The starting design was an antibody Fv directed at a gluconate 2-dehydrogenase subunit 3 family protein from Pseudomonadota.

Target: MSNEPLTALECSVLDRLADTLIPPARDAICASQAGVSGPLLVQAETYAPDLPGRLRAVVSEATGIEPAAALTALKLRDSAAYDAFCETIAAIYFLSPQVRATIGFAGREPKPARVEVSDLEDLLMPVLEAGFAPRAV

Starting design: VH: QVQLQQPGAELVQPGTSVRLSCKASGYTSSIYFIHWVKQRPGQGLEWIGEIFFFFGVANYNEKFKTKATLTVDKSSSTAYMQLSSLTSEDSAVYYCTRWDNGITGFYYWGQGTLVTVSA VL: DIQMTQSPASLSASVGETVTITCRASGNIDKYLAWYQQKQGKSPQLLVYNADKLADGVPSRFSGSESGTQYSLKINSLQPEDFGSYYCQHLYLDYTTFGSGTKLELK

Modelled complex:
């Protein structure tokens, strides 16, 4: 609700959710290692001051729940909110020039010309599959 | 499918400004950069800058920092470049372009806008 | 800043010939290099990315390679549609630089 920065507990939950979407892989760091709840979040807040409130809305619903289960439940309950959360995490992650260089040069192949909201999951899946993690969907 | 739409031509006077548009379609996500490239007649390609569509934050080639201003309008899926204090040196084709995810190059290109600065 | 020195500036060749265009980087750019073709009056088109990977739909007669800071685009058995301008590009982190271009003309 407010613009207040996320608490340490809220950042911990956010990291677990974000790392479910973007886990560690051979040539790509996970979301938490990139600083999605840390330096990149601080940077993102300068561009979008309402960002903490939007993230908190998802984090509060996921507190105490296994991250993949929480994300699956969000997608089923409110697919628009799920898509917005994935897009937001991806946007924060791609603020890092290091991440962009790593993802672009880690052997990703050209993508189809068609782009949809579900394509955010496809953008994230090669990182997941490089680490042999289950697909988030 | 992803497309970048640009107007074909602009005829403008020296000392004025012009705002060029680049409308993205076929994509519902804002997680991409729009890049701008200048090409004078018979000459090569020059990178002007980039803008991250989701946050609207831009980076510029130092050569163009005082010439170009990049903005976005997320609601219309449109990127803009304003060129200020136009001179004959600004007469060129201006392309918008973007990388595809996982490609280290500009995969999608607009058709370009020919700007003619006429005295 | 990385400078890209592209050569030759122009090249005349006949259909069926094999040509090579080069780009030298002023520093280490690893594999962060792309090649583009631009036909007269049209937008550039991506041919090669990551130094040696062909973009979708690009004929196998095109190939990219690297040796140290020198990068090459080779076109085997030129076809009529291959004449036009070619550019290399370095894209790394938050900046990019194009080579000066090579105009490939029919003899």
């Amino acid at each position: 609700m407010s613009n207040e920065p996320l608490t340490a507990l809220e950042c911990s939950v956010l990291d677990r959710l974000a790392d479910t979407l973007i886990p560690p892989a051979r040539d790509a760091i996970c979301a938490s290692q990139a600083g999605v709840s840390g330096p990149l979040l601080v940077q993102a807040e300068t561009y979008a001051p309402d960002l903490p409130g939007r993230l908190r809305a998802v984090v509060s619903e996921a507190t105490g729940i296994e991250p993949a289960a929480a994300l699956t439940a969000l997608k089923l309950r409110d697919s628009a909110a799920y898509d917005a959360f994935c897009e937001t995490i991806a946007a924060i992650y791609f603020l890092s020039p290091q991440v962009r260089a790593t993802i672009g040069f880690a052997g990703r192949e050209p993508k189809p010309a068609r782009v949809e909201v579900s394509d955010l999951e496809d953008l994230l899946m090669p990182v997941l599959e490089a680490g042999f993690a289950p697909r988030a969907v | 499918q992803v497309q970048l739409q640009q107007p074909g031509a602009e005829l403008v006077q020296p000392g004025t400004s012009v705002r060029l548009s680049c409308k993205a379609s076929g994509y519902t996500s804002s997680i991409y950069f729009i890049h701008w490239v200048k090409q004078r007649p018979g000459q090569g390609l020059e990178w002007i800058g980039e803008i991250f569509f989701f946050f609207g934050v831009a980076n510029y080639n130092e050569k163009f920092k005082t010439k170009a201003t990049l903005t976005v309008d997320k609601s219309s899926s449109t990127a803009y470049m304003q060129l200020s204090s136009l001179t004959s040196e600004d007469s060129a084709v201006y392309y918008c372009t973007r990388w595809d995810n996982g490609i280290t190059g500009f995969y999608y290109w607009g058709q370009g806008t020919l700007v003619t600065v006429s005295a | 800043d990385i400078q890209m020195t592209q050569s030759p500036a122009s090249l005349s060749a006949s259909v069926g010939e094999t040509v090579t265009i080069t780009c030298r980087a002023s520093g280490n750019i690893d594999k962060y290099l792309a090649w583009y073709q631009q036909k007269q009056g049209k937008s550039p088109q991506l041919l090669v990315y990551n130094a040696d990977k062909l973009a979708d739909g690009v004929p196998s007669r095109f190939s990219g390679s690297e040796s140290g800071t020198q990068y090459s685009l080779k076109i085997n058995s030129l076809q009529p549609e291959d004449f036009g301008s070619y550019y290399c590009q370095h894209l790394y982190l938050d900046y990019t630089t194009f080579g000066s271009g090579t105009k490939l003309e029919l003899k």

H: and L: mark the binder's heavy and light chains, and unprefixed residues belong to the target. Numbering is sequential along each chain. All structures and outcomes here are model predictions, not experimental findings.

The design sat mainly against helices. H:Ile31 in CDR-H1 and H:Phe52, H:Phe54 and H:Phe55 in CDR-H2 covered a largely hydrophobic patch including Tyr47, Ala91, Phe94 and Leu95, while CDR-H3 and the light chain met Phe105. This was the first reference, the running best against which each mutant was compared.

The first mutant, H:F52I with H:I103L in CDR-H3, ranked lower. H:Phe52 had packed against Ala91, Phe94 and Leu95, but in a different pose isoleucine reached only Leu95. H:Leu103 merely grazed Arg100, probably too little to offset the missing ring.

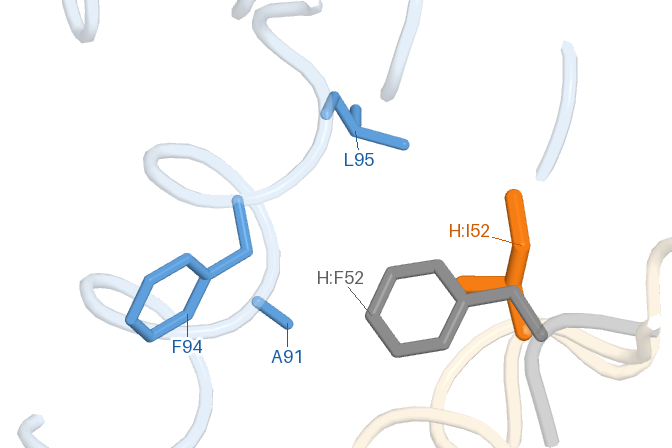
H:F52I beside Ala91, Phe94 and Leu95, with the old side chain gray, the new one orange and target residues blue. The close-ups each come from a single predicted structure, whose polar contacts are dashed; the description keeps to bonds found in a majority of the models.

H:F54Y with H:V57A, both in CDR-H2, was predicted to be beneficial and became the reference. Tyrosine kept the packing on Glu87 and Ala91 and added a hydrogen bond to Thr88, suggesting that a hydroxyl suited this polar edge of the patch. Alanine still touched Tyr47. Elsewhere, H:Glu50 gained a salt bridge with Arg100, and L:Tyr92 met Ala101.

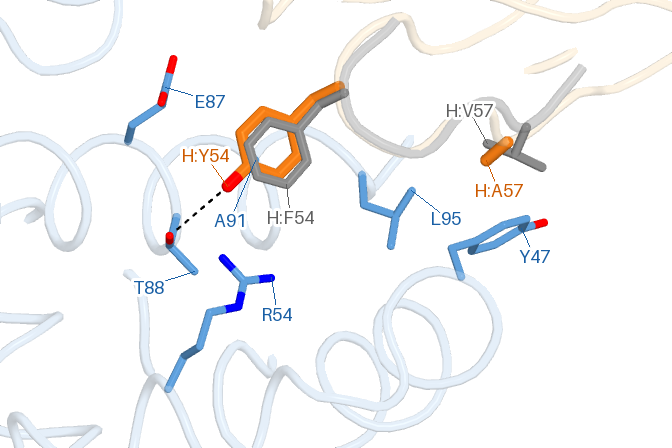
H:F54Y and H:V57A with Tyr47, Arg54, Glu87, Thr88 and Ala91.

Combining H:G26Q in CDR-H1 with H:F55Y gave a lower rank. Position 26 made no steady contact either way. H:Phe55 had nestled among Ala44, Tyr47, Ala48, Ala91, Ile92 and Leu95; tyrosine lost Ile92, the pose shifted, and H:Tyr54 lost its bond to Thr88. This greasy pocket probably accommodated a hydroxyl poorly.

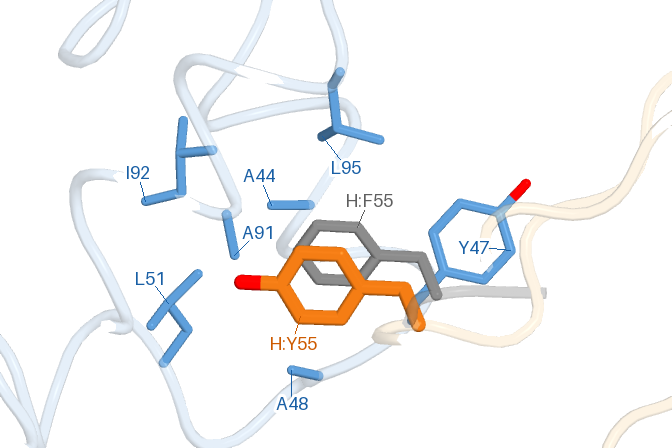
H:F55Y among Ala44, Tyr47, Ala48, Ala91, Ile92 and Leu95.

H:I31V, with H:N101R and H:Y107V in CDR-H3, was predicted to be neutral, so the reference stayed. Valine kept most of isoleucine's packing but lost Ala90. Arginine formed salt bridges with Asp119 and Asp122, while position 107 gave up a faint contact with Pro110. Gains and losses may have cancelled, and exposed salt bridges often contribute little because water competes for the charges.

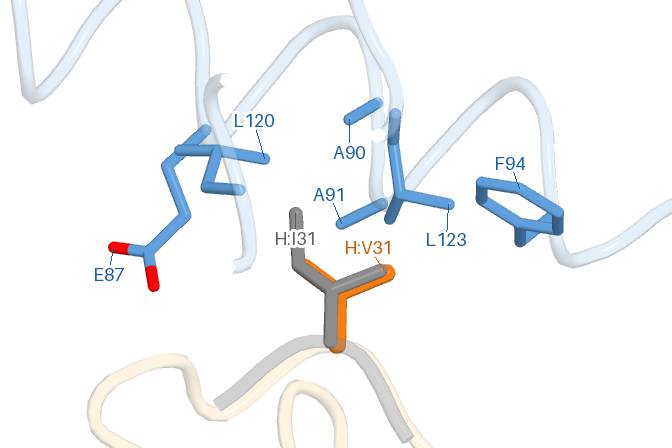
H:I31V near Glu87, Ala90, Ala91, Phe94 and Leu123.

The mutant carrying H:G26I and H:F52V ranked far lower. Isoleucine only brushed Ala113. Valine lost Ala91 and Phe94 and scarcely reached Leu95, again suggesting that a small branched side chain could not replace the ring.

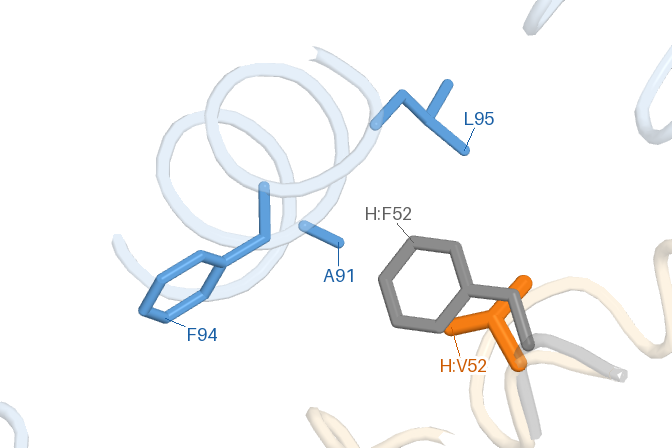
H:F52V facing Ala91, Phe94 and Leu95.

H:F52G with H:A57G was predicted to be strongly deleterious. The model could not place this mutant confidently, leaving no new contacts to interpret. Glycines would remove the side chains that had met Tyr47, Ala91, Phe94 and Leu95, and might also loosen CDR-H2.

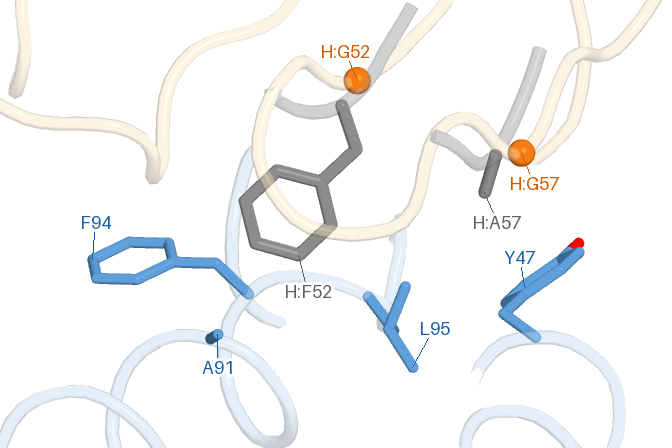
H:F52G and H:A57G with Tyr47, Ala91, Phe94 and Leu95.

Pairing H:F55I with H:T104V in CDR-H3 lowered the rank sharply, and no reliable pose emerged. H:Thr104 had only skimmed Gly104, whereas H:Phe55 had filled the pocket between Tyr47 and Leu95. Losing the ring was the likelier cause, since isoleucine is hydrophobic but neither as large nor flat.

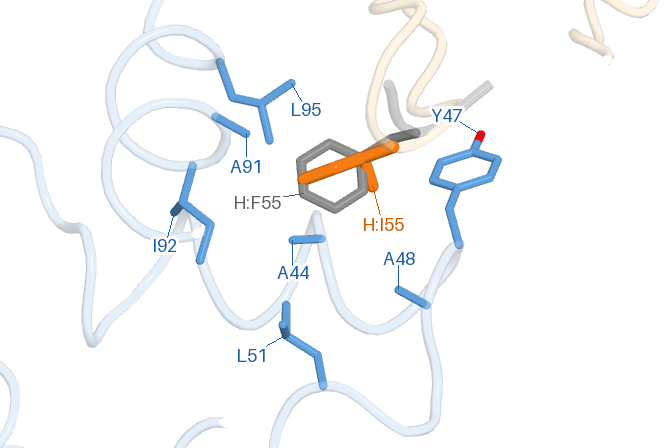
H:F55I beside Ala44, Tyr47, Ala91, Ile92 and Leu95.

H:I31G, together with H:D100N and H:Y107K in CDR-H3, ranked much lower, with its placement uncertain. H:Ile31 had lain against Glu87, Ala90, Ala91, Phe94 and Leu123, a surface glycine could not cover. The other mutations altered residues next to Pro110, so the blame could not be apportioned.

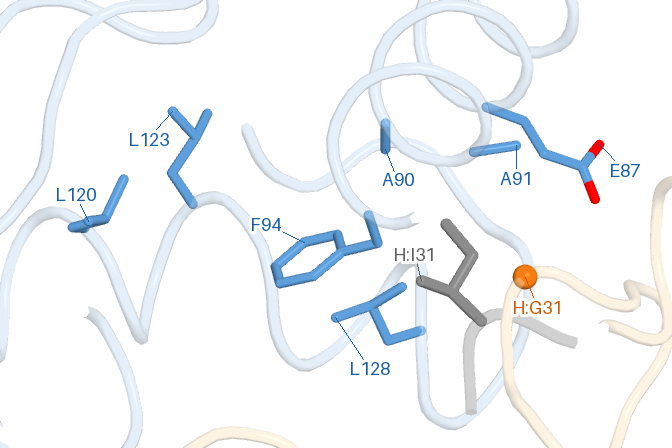
H:I31G near Glu87, Ala90, Ala91, Phe94 and Leu123.

H:I31V with H:G102L in CDR-H3 ranked higher, and both mutations were carried forward. Valine held Ala90, Ala91 and Phe94, and leucine packed against Arg108, which glycine had only grazed; arginine's long aliphatic stem can support such packing. As the pose shifted, H:Ser29 and the H:Ser30 backbone hydrogen-bonded to Glu87, and L:Asn50 to the Gly104 backbone. H:I31V had also appeared in a neutral mutant, but neither mutation was tested alone.

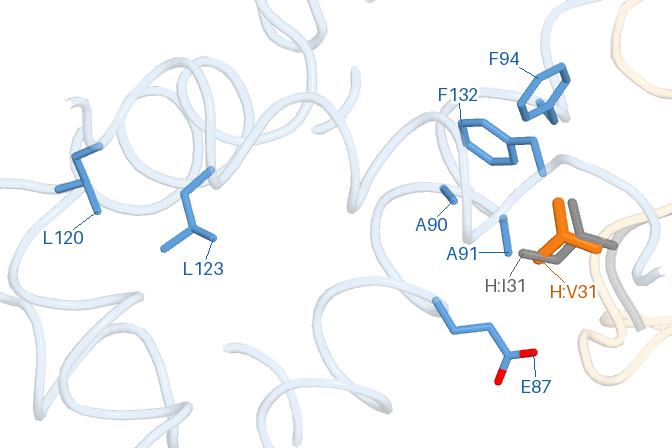
H:I31V beside Glu87, Ala90, Ala91 and Phe94.

H:Y27V and H:F33N in CDR-H1, combined with H:L102F, were predicted to be deleterious. Position 27 lost Phe132 and Ala133, and position 33 kept only a faint contact with Arg100. Phenylalanine at 102 left Arg108 and just brushed Ile103, Gly104 and Gly107. Packing thinned at every mutated site, so any of them could have contributed.

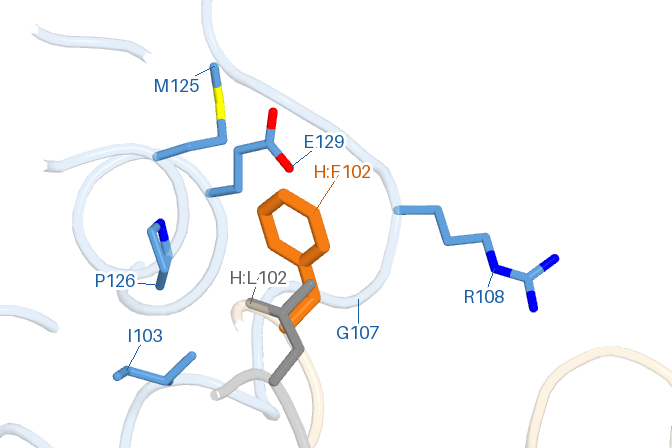
H:L102F near Ile103, Gly107 and Arg108.

The rank fell steeply for H:S30A in CDR-H1 with H:F55Y. Tyrosine again lost Ile92, and the H:Tyr54 bond to Thr88 again disappeared. The hydrogen bonds from positions 29 and 30 to Glu87 went too. Alanine retains the backbone that had made the bond at 30, so that loss probably reflected the shifted pose.

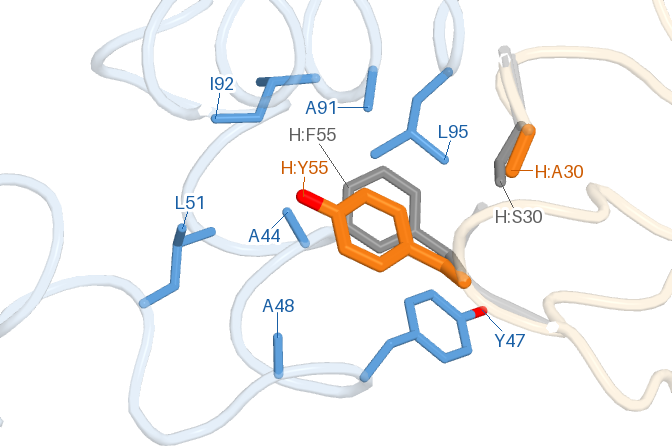
H:F55Y and H:S30A, with the old binder laid onto the new pose, showing Tyr47, Ala91, Ile92 and Leu95.

For H:E50S with H:Y54V, both in CDR-H2, the prediction was strongly deleterious, and the pose was unresolved. Serine lacks the charge that had paired with Arg100. Valine lacks both the ring that had covered Glu87 and Ala91 and the hydroxyl that had reached Thr88. Either loss could have mattered.

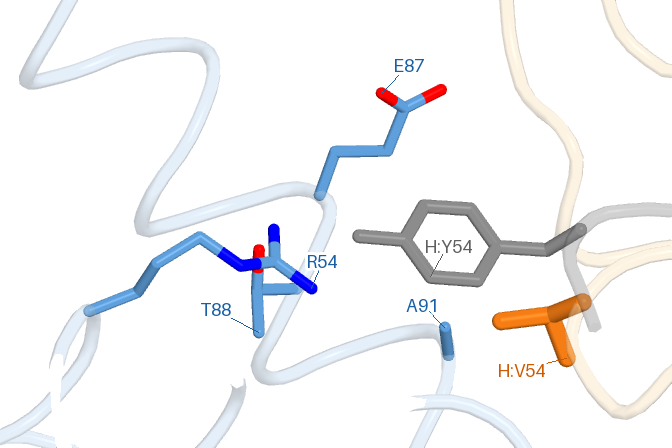
H:Y54V laid onto the earlier design's pose, with Arg54, Glu87, Thr88 and Ala91.

H:E50D with H:F52S ranked far below the reference. Aspartate preserved the salt bridge to Arg100, but serine lost Ala91 and Phe94 and hardly touched Leu95. That pointed toward position 52, even though H:Phe33 picked up Phe94 and Leu95 in the shifted pose.

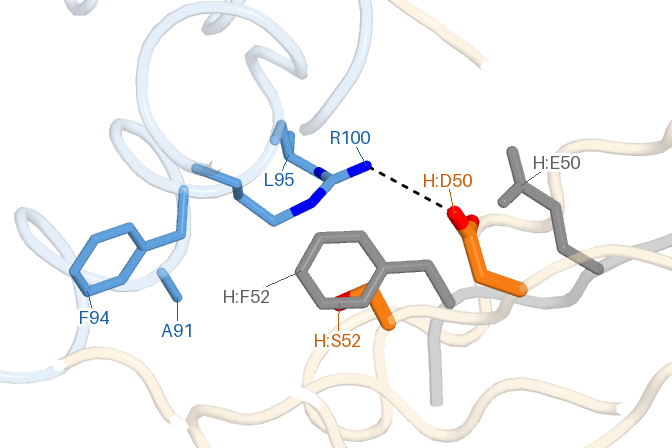
H:F52S and H:E50D with Ala91, Phe94, Leu95 and Arg100.

The CDR-H1 mutant H:Y27H with H:V31K was predicted to be markedly deleterious and yielded no trustworthy pose. Lysine would bring a charge to the nonpolar surface of Ala90, Ala91 and Phe94. Histidine, smaller and more polar than tyrosine, might also have weakened the packing on Phe132 and Ala133.

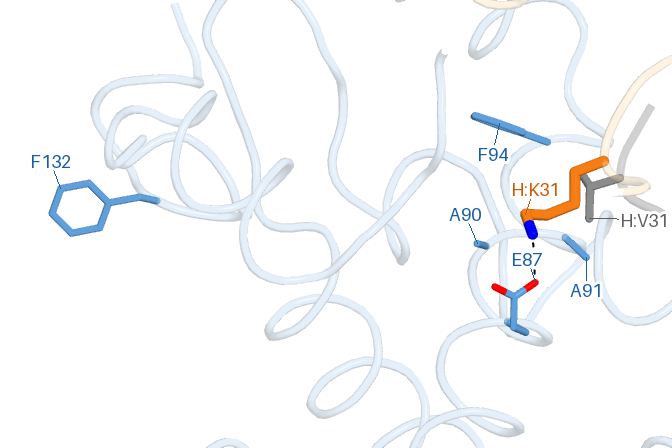
H:V31K near Glu87, Ala90, Ala91 and Phe94.

H:W99D and H:N101M in CDR-H3, with L:Y32W in CDR-L1, ranked higher and became the reference. Position 99 gave up its contact with Arg100, while position 101 moved from Phe132 to pack on Arg100 and Phe94, the latter now released by H:Phe52. L:Trp32 covered Gly104 and Phe105, where tyrosine had met Ala101 and Phe105, and L:Lys31 gained a hydrogen bond to the Phe105 backbone. A flexible methionine and a broad indole plausibly fitted these surfaces better, though their effects were not separated.

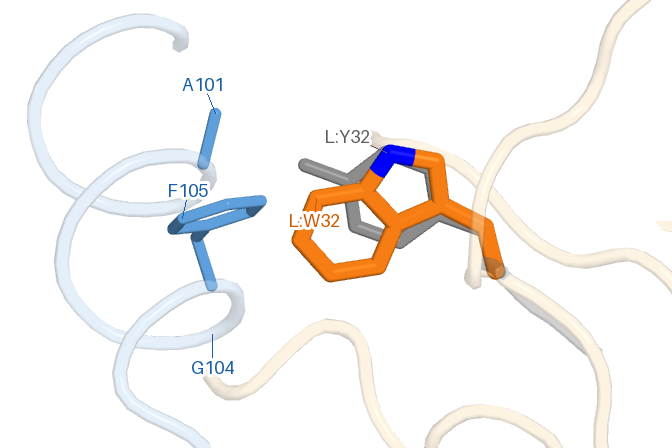
L:Y32W, with the old binder laid onto the new pose, beside Ala101, Gly104 and Phe105.

H:G105A in CDR-H3 with L:D30N in CDR-L1 ranked lower. Position 105 lost a slight contact with Pro110, and asparagine grazed Phe105 just as aspartate had. L:Lys31 lost its hold on Phe105 and H:Tyr108 left Pro112, although H:Leu102 gained a backbone hydrogen bond with Arg108. The mutated residues' own contacts did little to explain the drop.

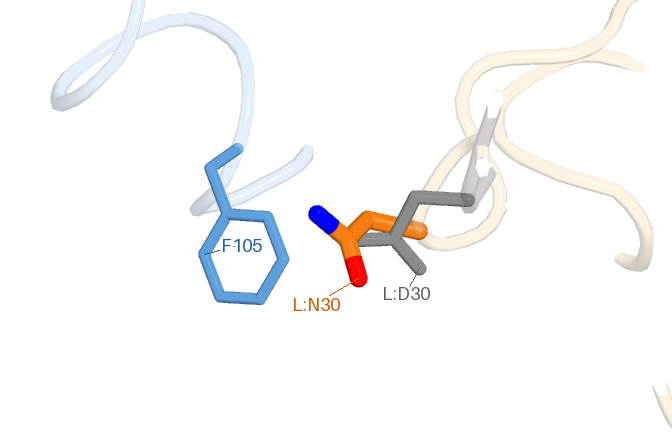
L:D30N next to Phe105.

The best design overall therefore carried H:I31V, H:F54Y, H:V57A, H:W99D, H:N101M, H:G102L and L:Y32W. It ranked far higher than the start, with a confidently predicted interface.

Final design: VH: QVQLQQPGAELVQPGTSVRLSCKASGYTSSVYFIHWVKQRPGQGLEWIGEIFFYFGAANYNEKFKTKATLTVDKSSSTAYMQLSSLTSEDSAVYYCTRDDMLITGFYYWGQGTLVTVSA VL: DIQMTQSPASLSASVGETVTITCRASGNIDKWLAWYQQKQGKSPQLLVYNADKLADGVPSRFSGSESGTQYSLKINSLQPEDFGSYYCQHLYLDYTTFGSGTKLELK

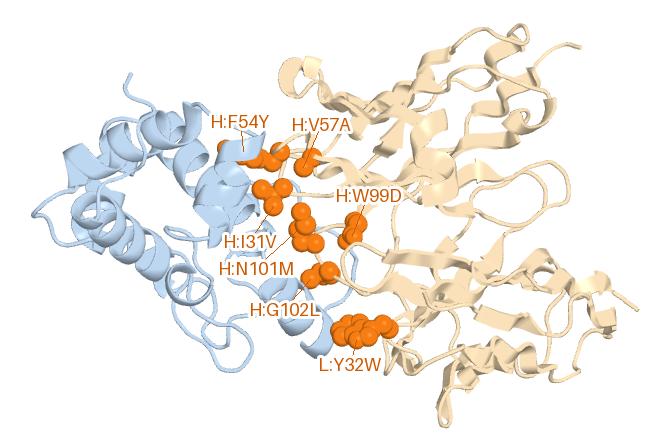
The whole final complex, with the target pale blue, the binder pale orange and side chains that differ from the start as orange spheres.

For this target, the predictions favored a hydrophobic core centered on Ala91 and Leu95. That meant phenylalanine at H:52, phenylalanine at H:55 reaching Tyr47 and Ile92, and valine or isoleucine at H:31 against Ala90 and Phe94. At the polar rim they favored tyrosine at H:54, which finally hydrogen-bonded to both Thr88 and Arg54, and a backbone bond from H:30 to Glu87. Higher-ranking combinations also placed alanine at H:57 by Tyr47, methionine at H:101 against Phe94 and Arg100, leucine at H:102 on Arg108, and tryptophan at L:32 over Gly104 and Phe105.

The predictions disfavored mutants with smaller side chains at H:52, tyrosine or isoleucine at H:55, valine at H:54, and glycine or lysine at H:31. Because mutations always came in groups, the firmest lessons were the recurring ones: keep the ring at H:52, and keep a hydroxyl out of the pocket around H:55.